How does a protein get a grip on a surface where greasy side chains lie among charged ones? A binder has to cover the nonpolar patches without stripping water from charges it cannot pair. That is the problem posed by this site on diheme cytochrome c-553 from Bacteroidota, and our binder is a nanobody. Every structure and outcome here comes from computer prediction, with no experiment behind it.

The target, possibly one domain of the full protein: MSKKKEEAYISKKDGTTTETSETDLIKKGEYLVKIIGCDHCHTPKKMTDQGPVPDMDRWLMGHPANATVPEIPENVVGPGKWILMNNDLTVAVGPWGTSFGANLTPDDTGIGSWSYEQFKRAMTEGKFKGMENSRPLMPPMPWQSYKEMKDEDLRAMYMYLMSIKPIENVVPSYIPPSEIQ

The starting nanobody: EVQLLESGGGLVQPGGSLRLSCAASGRTSRILTMGWFRQAPGKGREFVATINLVLDSAYYGDSVKGRFTISRDNSKNTAYLQMNSLRAEDTAVYYCAARVRFGGSPSDPSNVDYWGQGTQVTVSS

Numbering runs sequentially along each chain. The site comprises two helical stretches, Glu22 to Glu30 and Met159 to Ser163, and a loop, Ile164 to Pro166. From the nanobody's CDR2, Val54 rests on the target's Thr23, Ile26 and Lys27, Leu55 on Ile26 and Tyr160, and Tyr59 on Lys165 and Pro166, while Asn52 hydrogen-bonds to the backbone of Ser163. From CDR3, Phe102 lies against the target's Ile26, Met162 and Ser163, and the nanobody's Pro106 meets Pro166.

Each step mutates the nanobody and compares it with the parent, the best design so far.

## Step 1: Position 30

With p.Arg30Asn, predicted binding is essentially unchanged. Arg30, in CDR1, makes a backbone hydrogen bond with the target's Glu19. The asparagine finds no lasting partner, and the pose shifts. That peripheral bond seems to contribute little, and we keep the parent.

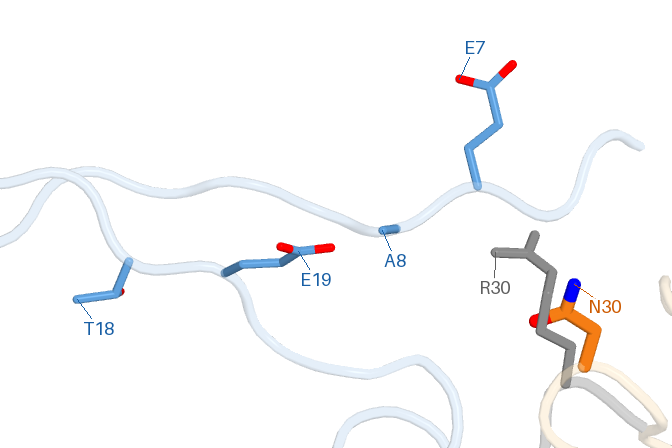
Close-up of p.Arg30Asn near the target's Thr18 and Glu19, with the old side chain gray, the new one orange and target residues blue. Each close-up shows one of several predicted models, with close polar atoms joined by dashes; the text follows the consensus of the predictions, so the two can differ.

## Step 2: Position 59

The p.Tyr59Trp variant is predicted to bind more tightly. The pose adjusts, and tryptophan keeps the tyrosine's contacts with the target's Lys165 and Pro166 while adding Ile164. Its broader ring plausibly covers more of this loop, where proline and the hydrocarbon stem of lysine offer nonpolar surface. This becomes the parent, in which Leu55 also reaches the target's Glu30 and Phe102 no longer lies on Ile26.

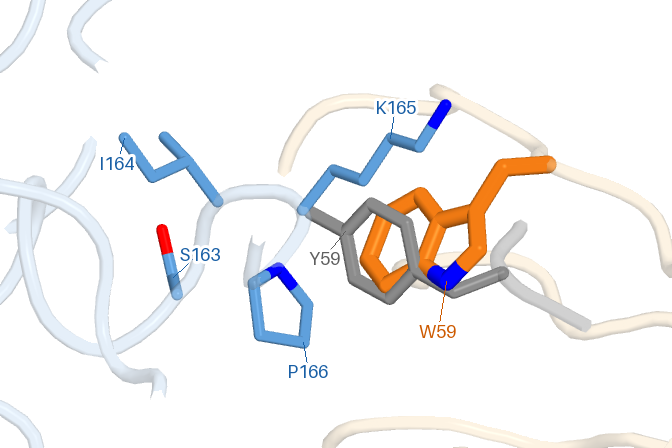
p.Tyr59Trp beside target residues Ser163 to Pro166.

## Step 3: Positions 29 and 55

Next, p.Ser29Asp/p.Leu55Phe leaves predicted affinity about where it was. Ser29 has no steady contact, and aspartate there brings a negative charge near the target's like-charged Glu19. Phe55 covers the same target residues as leucine: Ile26, Glu30 and Tyr160. An aromatic ring apparently fits here, though opposing effects could be cancelling. The parent stays.

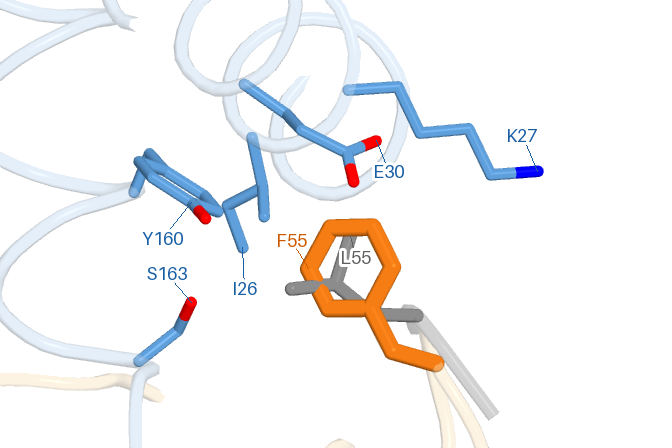
p.Leu55Phe with the target's Ile26, Glu30 and Tyr160.

## Step 4: Positions 54 and 101

With p.Val54Gly/p.Arg101Pro, the modelled interface deteriorates sharply, and no reliable pose emerges. Glycine removes the side chain that rests on the target's Thr23, Ile26 and Lys27. Arg101 has no stable contact to lose, but proline restricts the backbone and could distort CDR3. Either might be responsible, and we discard both.

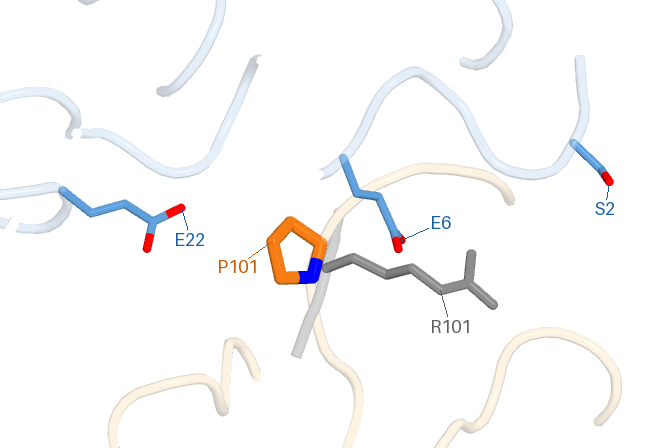
p.Arg101Pro laid onto the parent's pose, with the target's Ser2, Glu6 and Glu22.

## Step 5: Positions 55 and 101

For p.Leu55Gln/p.Arg101Leu, predicted affinity falls steeply, and the nanobody cannot be placed with confidence. Glutamine puts a polar amide where leucine covers the target's Ile26 and Tyr160, which may be costly to bury. Position 101 again has no steady contact to give up, though this step alone cannot separate the mutations.

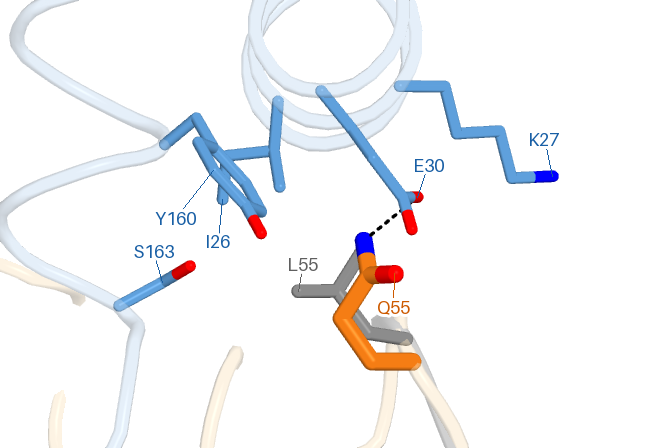
p.Leu55Gln with the target's Ile26, Glu30 and Tyr160.

## Step 6: Positions 59 and 102

The p.Trp59Ile/p.Phe102Trp variant is predicted to bind far more weakly, with no trustworthy pose. Isoleucine gives up the broad ring lying on the target's Ile164 to Pro166, while tryptophan adds bulk beside Met162 and Ser163. Lost coverage and crowding are both plausible causes.

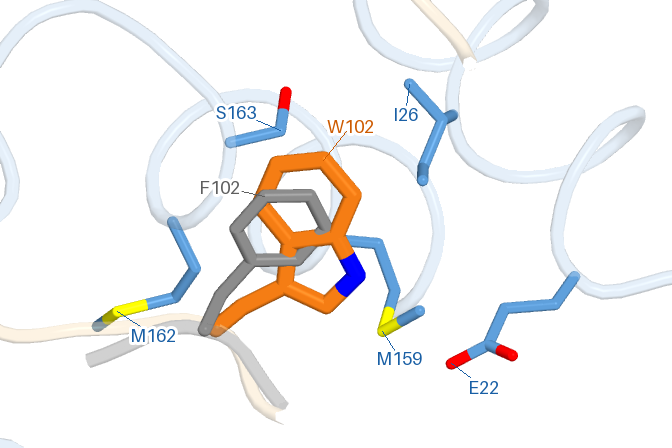
p.Phe102Trp laid onto the parent's pose, with the target's Ile26, Met159, Met162 and Ser163.

## Step 7: Positions 101 and 102

With p.Arg101Leu/p.Phe102Tyr, predicted binding is about the same. Leu101, like arginine, makes no steady contact. In a shifted pose, Tyr102 retains the target's Met162 and Ser163 and adds Met159. The extra contact brings no evident gain, so the parent stands.

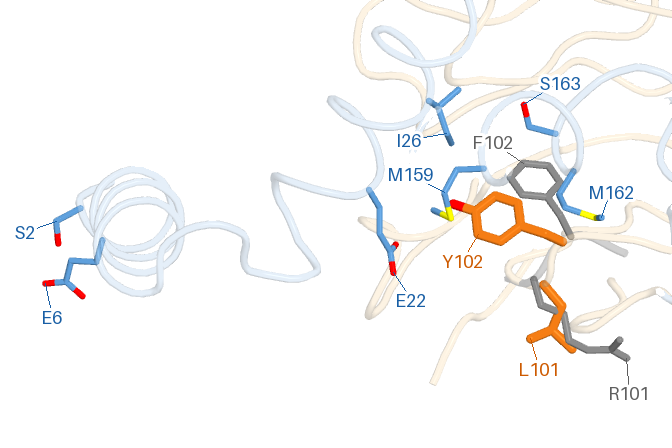
p.Arg101Leu and p.Phe102Tyr, with target residues including Glu22, Met159, Met162 and Ser163.

## Step 8: Positions 55 and 101

Predicted affinity holds level with p.Leu55Ile/p.Arg101Leu. Ile55 stays on the target's Glu30 and Tyr160 but leaves Ile26, and Leu101 now lies against Lys4. We keep the parent, but compare step 5: the two variants differ only at position 55. That points to glutamine as the problem there, probably because of its polarity.

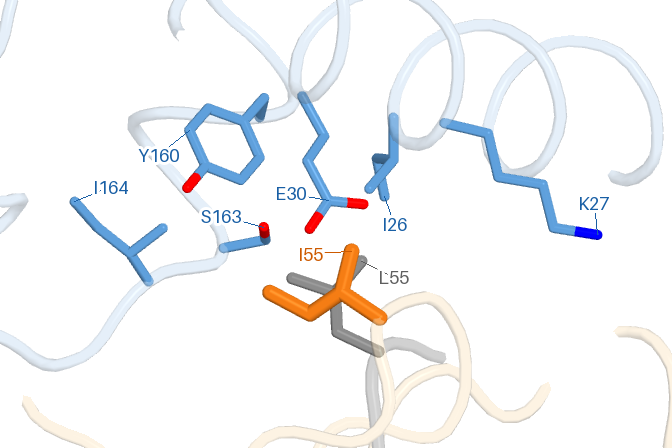
p.Leu55Ile amid the target's Ile26, Glu30 and Tyr160.

## Step 9: Positions 29 and 55

Predicted binding is reduced by p.Ser29His/p.Leu55Asp, and the nanobody docks differently. His29 meets the target's Ser113, where serine had no steady partner. Asp55 abandons Ile26, Glu30 and Tyr160 and only grazes Ser21 and Leu25. A carboxylate would be poorly suited to a nonpolar patch bordered by Glu30, although histidine may share the responsibility.

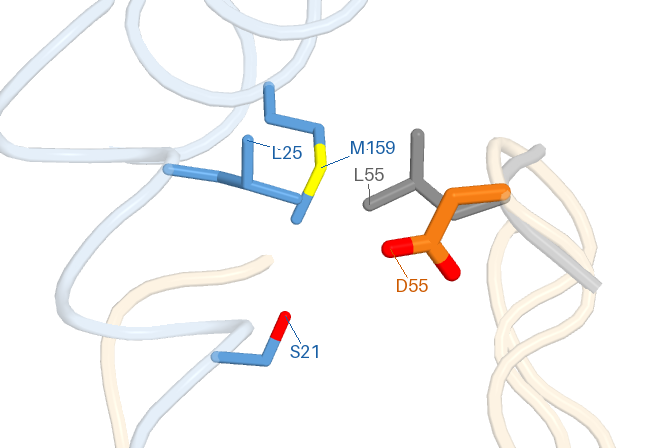
p.Leu55Asp near the target's Ser21, Leu25 and Met159, with the old binder laid onto the new pose.

## Step 10: Positions 103 and 104

With p.Gly103Val/p.Gly104Asp, predicted affinity drops a long way, and no credible pose remains. In the parent, these CDR3 glycines merely brush the target, Gly103 at Met162 and Gly104 at the target's Pro106 and Gly112. Such light contacts hardly explain the loss. The loop may need glycine's backbone freedom, or lack room for side chains.

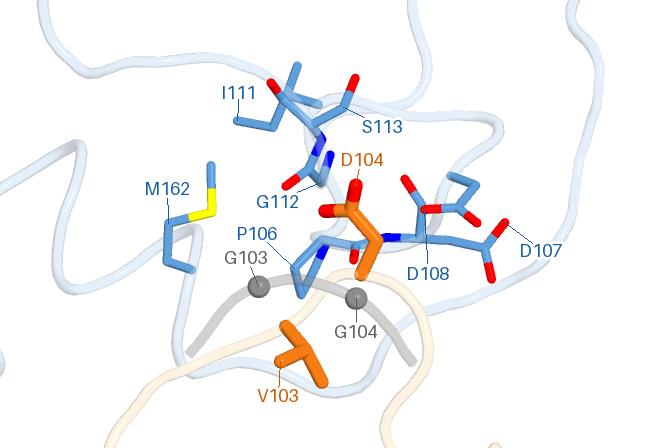
p.Gly103Val and p.Gly104Asp laid onto the parent's pose, with target residues including Pro106, Gly112 and Met162.

## Step 11: Position 102

The p.Phe102Val variant is predicted to bind far more tightly. The pose shifts, and valine keeps the target's Met162 and Ser163 while adding Met159. Tyrosine also reached Met159, so that contact alone is not the explanation. A compact side chain may let CDR3 settle closer, and Gly103 does now form a backbone-to-backbone hydrogen bond with the target's Met162. Val102 joins Trp59 in the new parent.

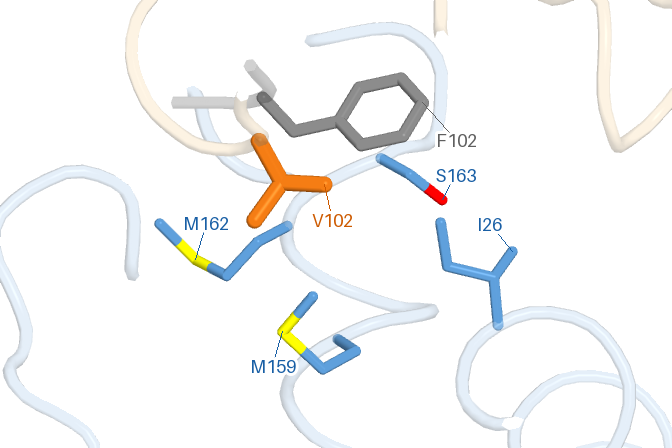
p.Phe102Val with the target's Ile26, Met159, Met162 and Ser163.

## Step 12: Positions 55 and 103

The modelled interface deteriorates with p.Leu55Val/p.Gly103Asp, and the nanobody adopts a different pose. Val55 trades the target's Ile26, Glu30 and Tyr160 for Leu25 and Arg155. Asp103 lies on Ser163, without glycine's backbone bond to Met162. Either the shorter side chain or the added carboxylate could unsettle the fit, and neither is kept.

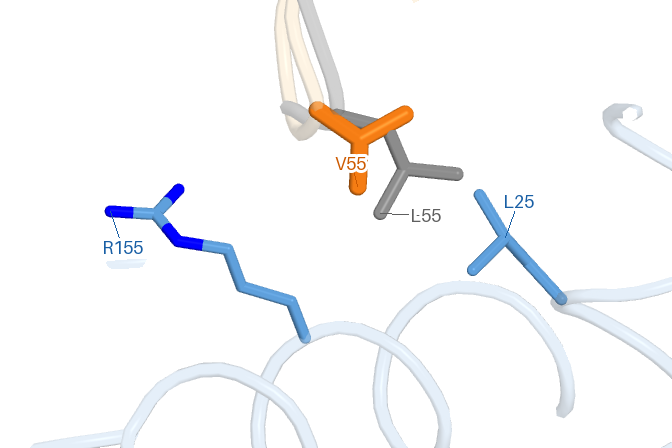
p.Leu55Val near the target's Leu25 and Arg155, with the old binder laid onto the new pose.

## Step 13: Positions 55 and 105

Predicted binding is greatly reduced with p.Leu55Phe/p.Ser105Gly. Phe55 keeps leucine's partners, but the pose shifts. Position 105 goes from skimming the target's Pro166 to skimming its Pro106 and Gly112, and Val102 loses Ser163. A third consecutive glycine may loosen CDR3. Phe55 was tolerated in step 3, but on a different parent, so we cannot clear it.

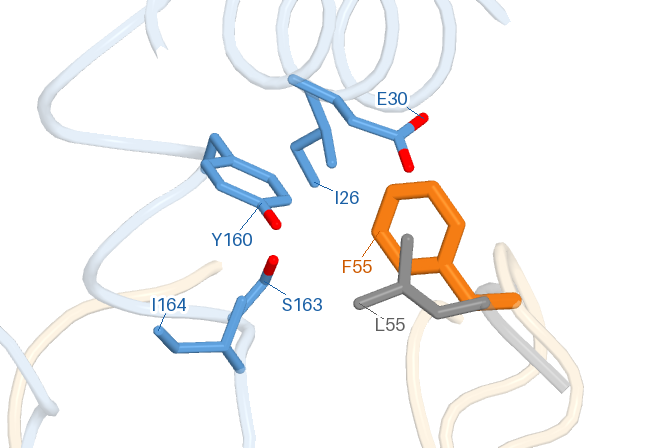
p.Leu55Phe among the target's Ile26, Glu30, Tyr160 and Ser163.

## Step 14: Position 55

On its own, p.Leu55Ile leaves predicted binding effectively unchanged. The pose shifts and, as in step 8, isoleucine holds the target's Glu30 and Tyr160 while releasing Ile26. This position evidently can do without Ile26, but the parent remains.

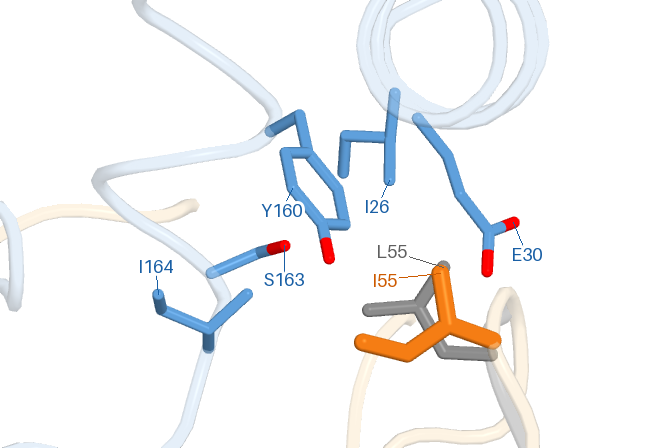
p.Leu55Ile with the target's Ile26, Glu30 and Tyr160.

## Step 15: Positions 32 and 55

With p.Leu32Ile/p.Leu55Ile, predicted affinity rises. Position 32, in CDR1, rests on the target's Ile26 both before and after, and Ile55 again keeps Glu30 and Tyr160 while leaving Ile26. The pose shifts, and Asn52 gains a further hydrogen bond to the target's Ser163. Since Ile55 alone was neutral, Ile32 makes the difference, at least in its company. Its branching may seat the loops better. Both mutations enter the parent.

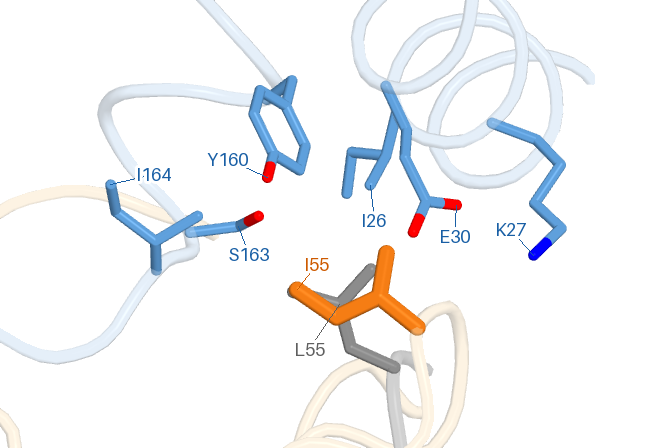
p.Leu55Ile beside the target's Ile26, Glu30, Tyr160 and Ser163.

## Step 16: Positions 55 and 103

The p.Ile55Val/p.Gly103Arg variant is predicted to bind more weakly. Val55 retains the target's Glu30 and Tyr160. Gly103 only brushes Met162 in this parent, and arginine instead grazes Lys5. The contacts say little about the cause, but valine offers less surface, and a long charged side chain may disturb CDR3. We keep the parent.

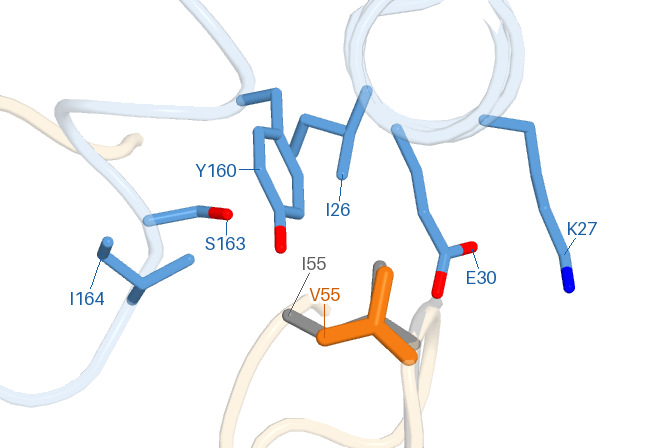
p.Ile55Val with the target's Ile26, Glu30 and Tyr160.

## What this target asks of a binder

The best design comes from step 15 and carries p.Leu32Ile/p.Leu55Ile/p.Tyr59Trp/p.Phe102Val. It is predicted to bind far more tightly than the starting nanobody, with a confidently modelled interface.

Its sequence: EVQLLESGGGLVQPGGSLRLSCAASGRTSRIITMGWFRQAPGKGREFVATINLVIDSAWYGDSVKGRFTISRDNSKNTAYLQMNSLRAEDTAVYYCAARVRVGGSPSDPSNVDYWGQGTQVTVSS

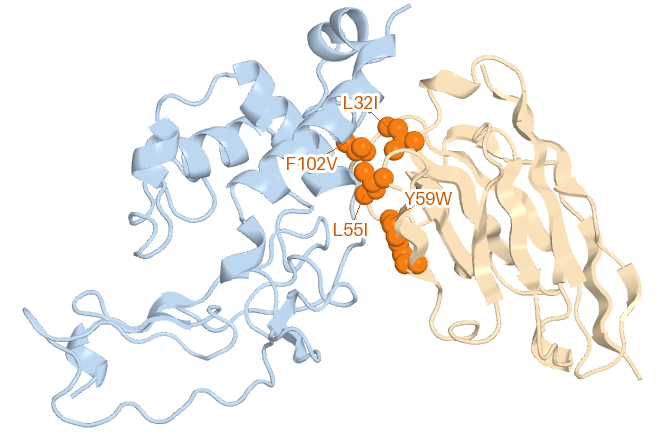
The whole final complex, with the target pale blue, the nanobody pale orange and side chains that differ from the start as orange spheres.

The predictions favor nonpolar side chains sized to each patch. Over the target's Ile164 to Pro166 loop, that means a broad ring, Trp59, with the nanobody's Pro106 also resting on Pro166. Against the helical Met159, Met162 and Ser163, compact Val102 fares better than the aromatics tried. On the target's other helix, Ile32 covers Ile26, and Val54 spans Thr23, Ile26 and Lys27, with a backbone hydrogen bond to Lys27. Position 55, on the target's Glu30 and Tyr160, suits leucine or isoleucine. Asn52 supplies the polar anchor at the target's Ser163, although it was never varied. Also untested is the framework's Lys65, which sits near the target's like-charged Lys165.

The predictions argue against polar or acidic residues at position 55, and suggest leaving the nanobody's Val54 and its Gly103, Gly104 and Ser105 run alone. Every variant that altered those four residues was predicted to bind more weakly, though each carried two mutations, so these are cautions and not isolated effects.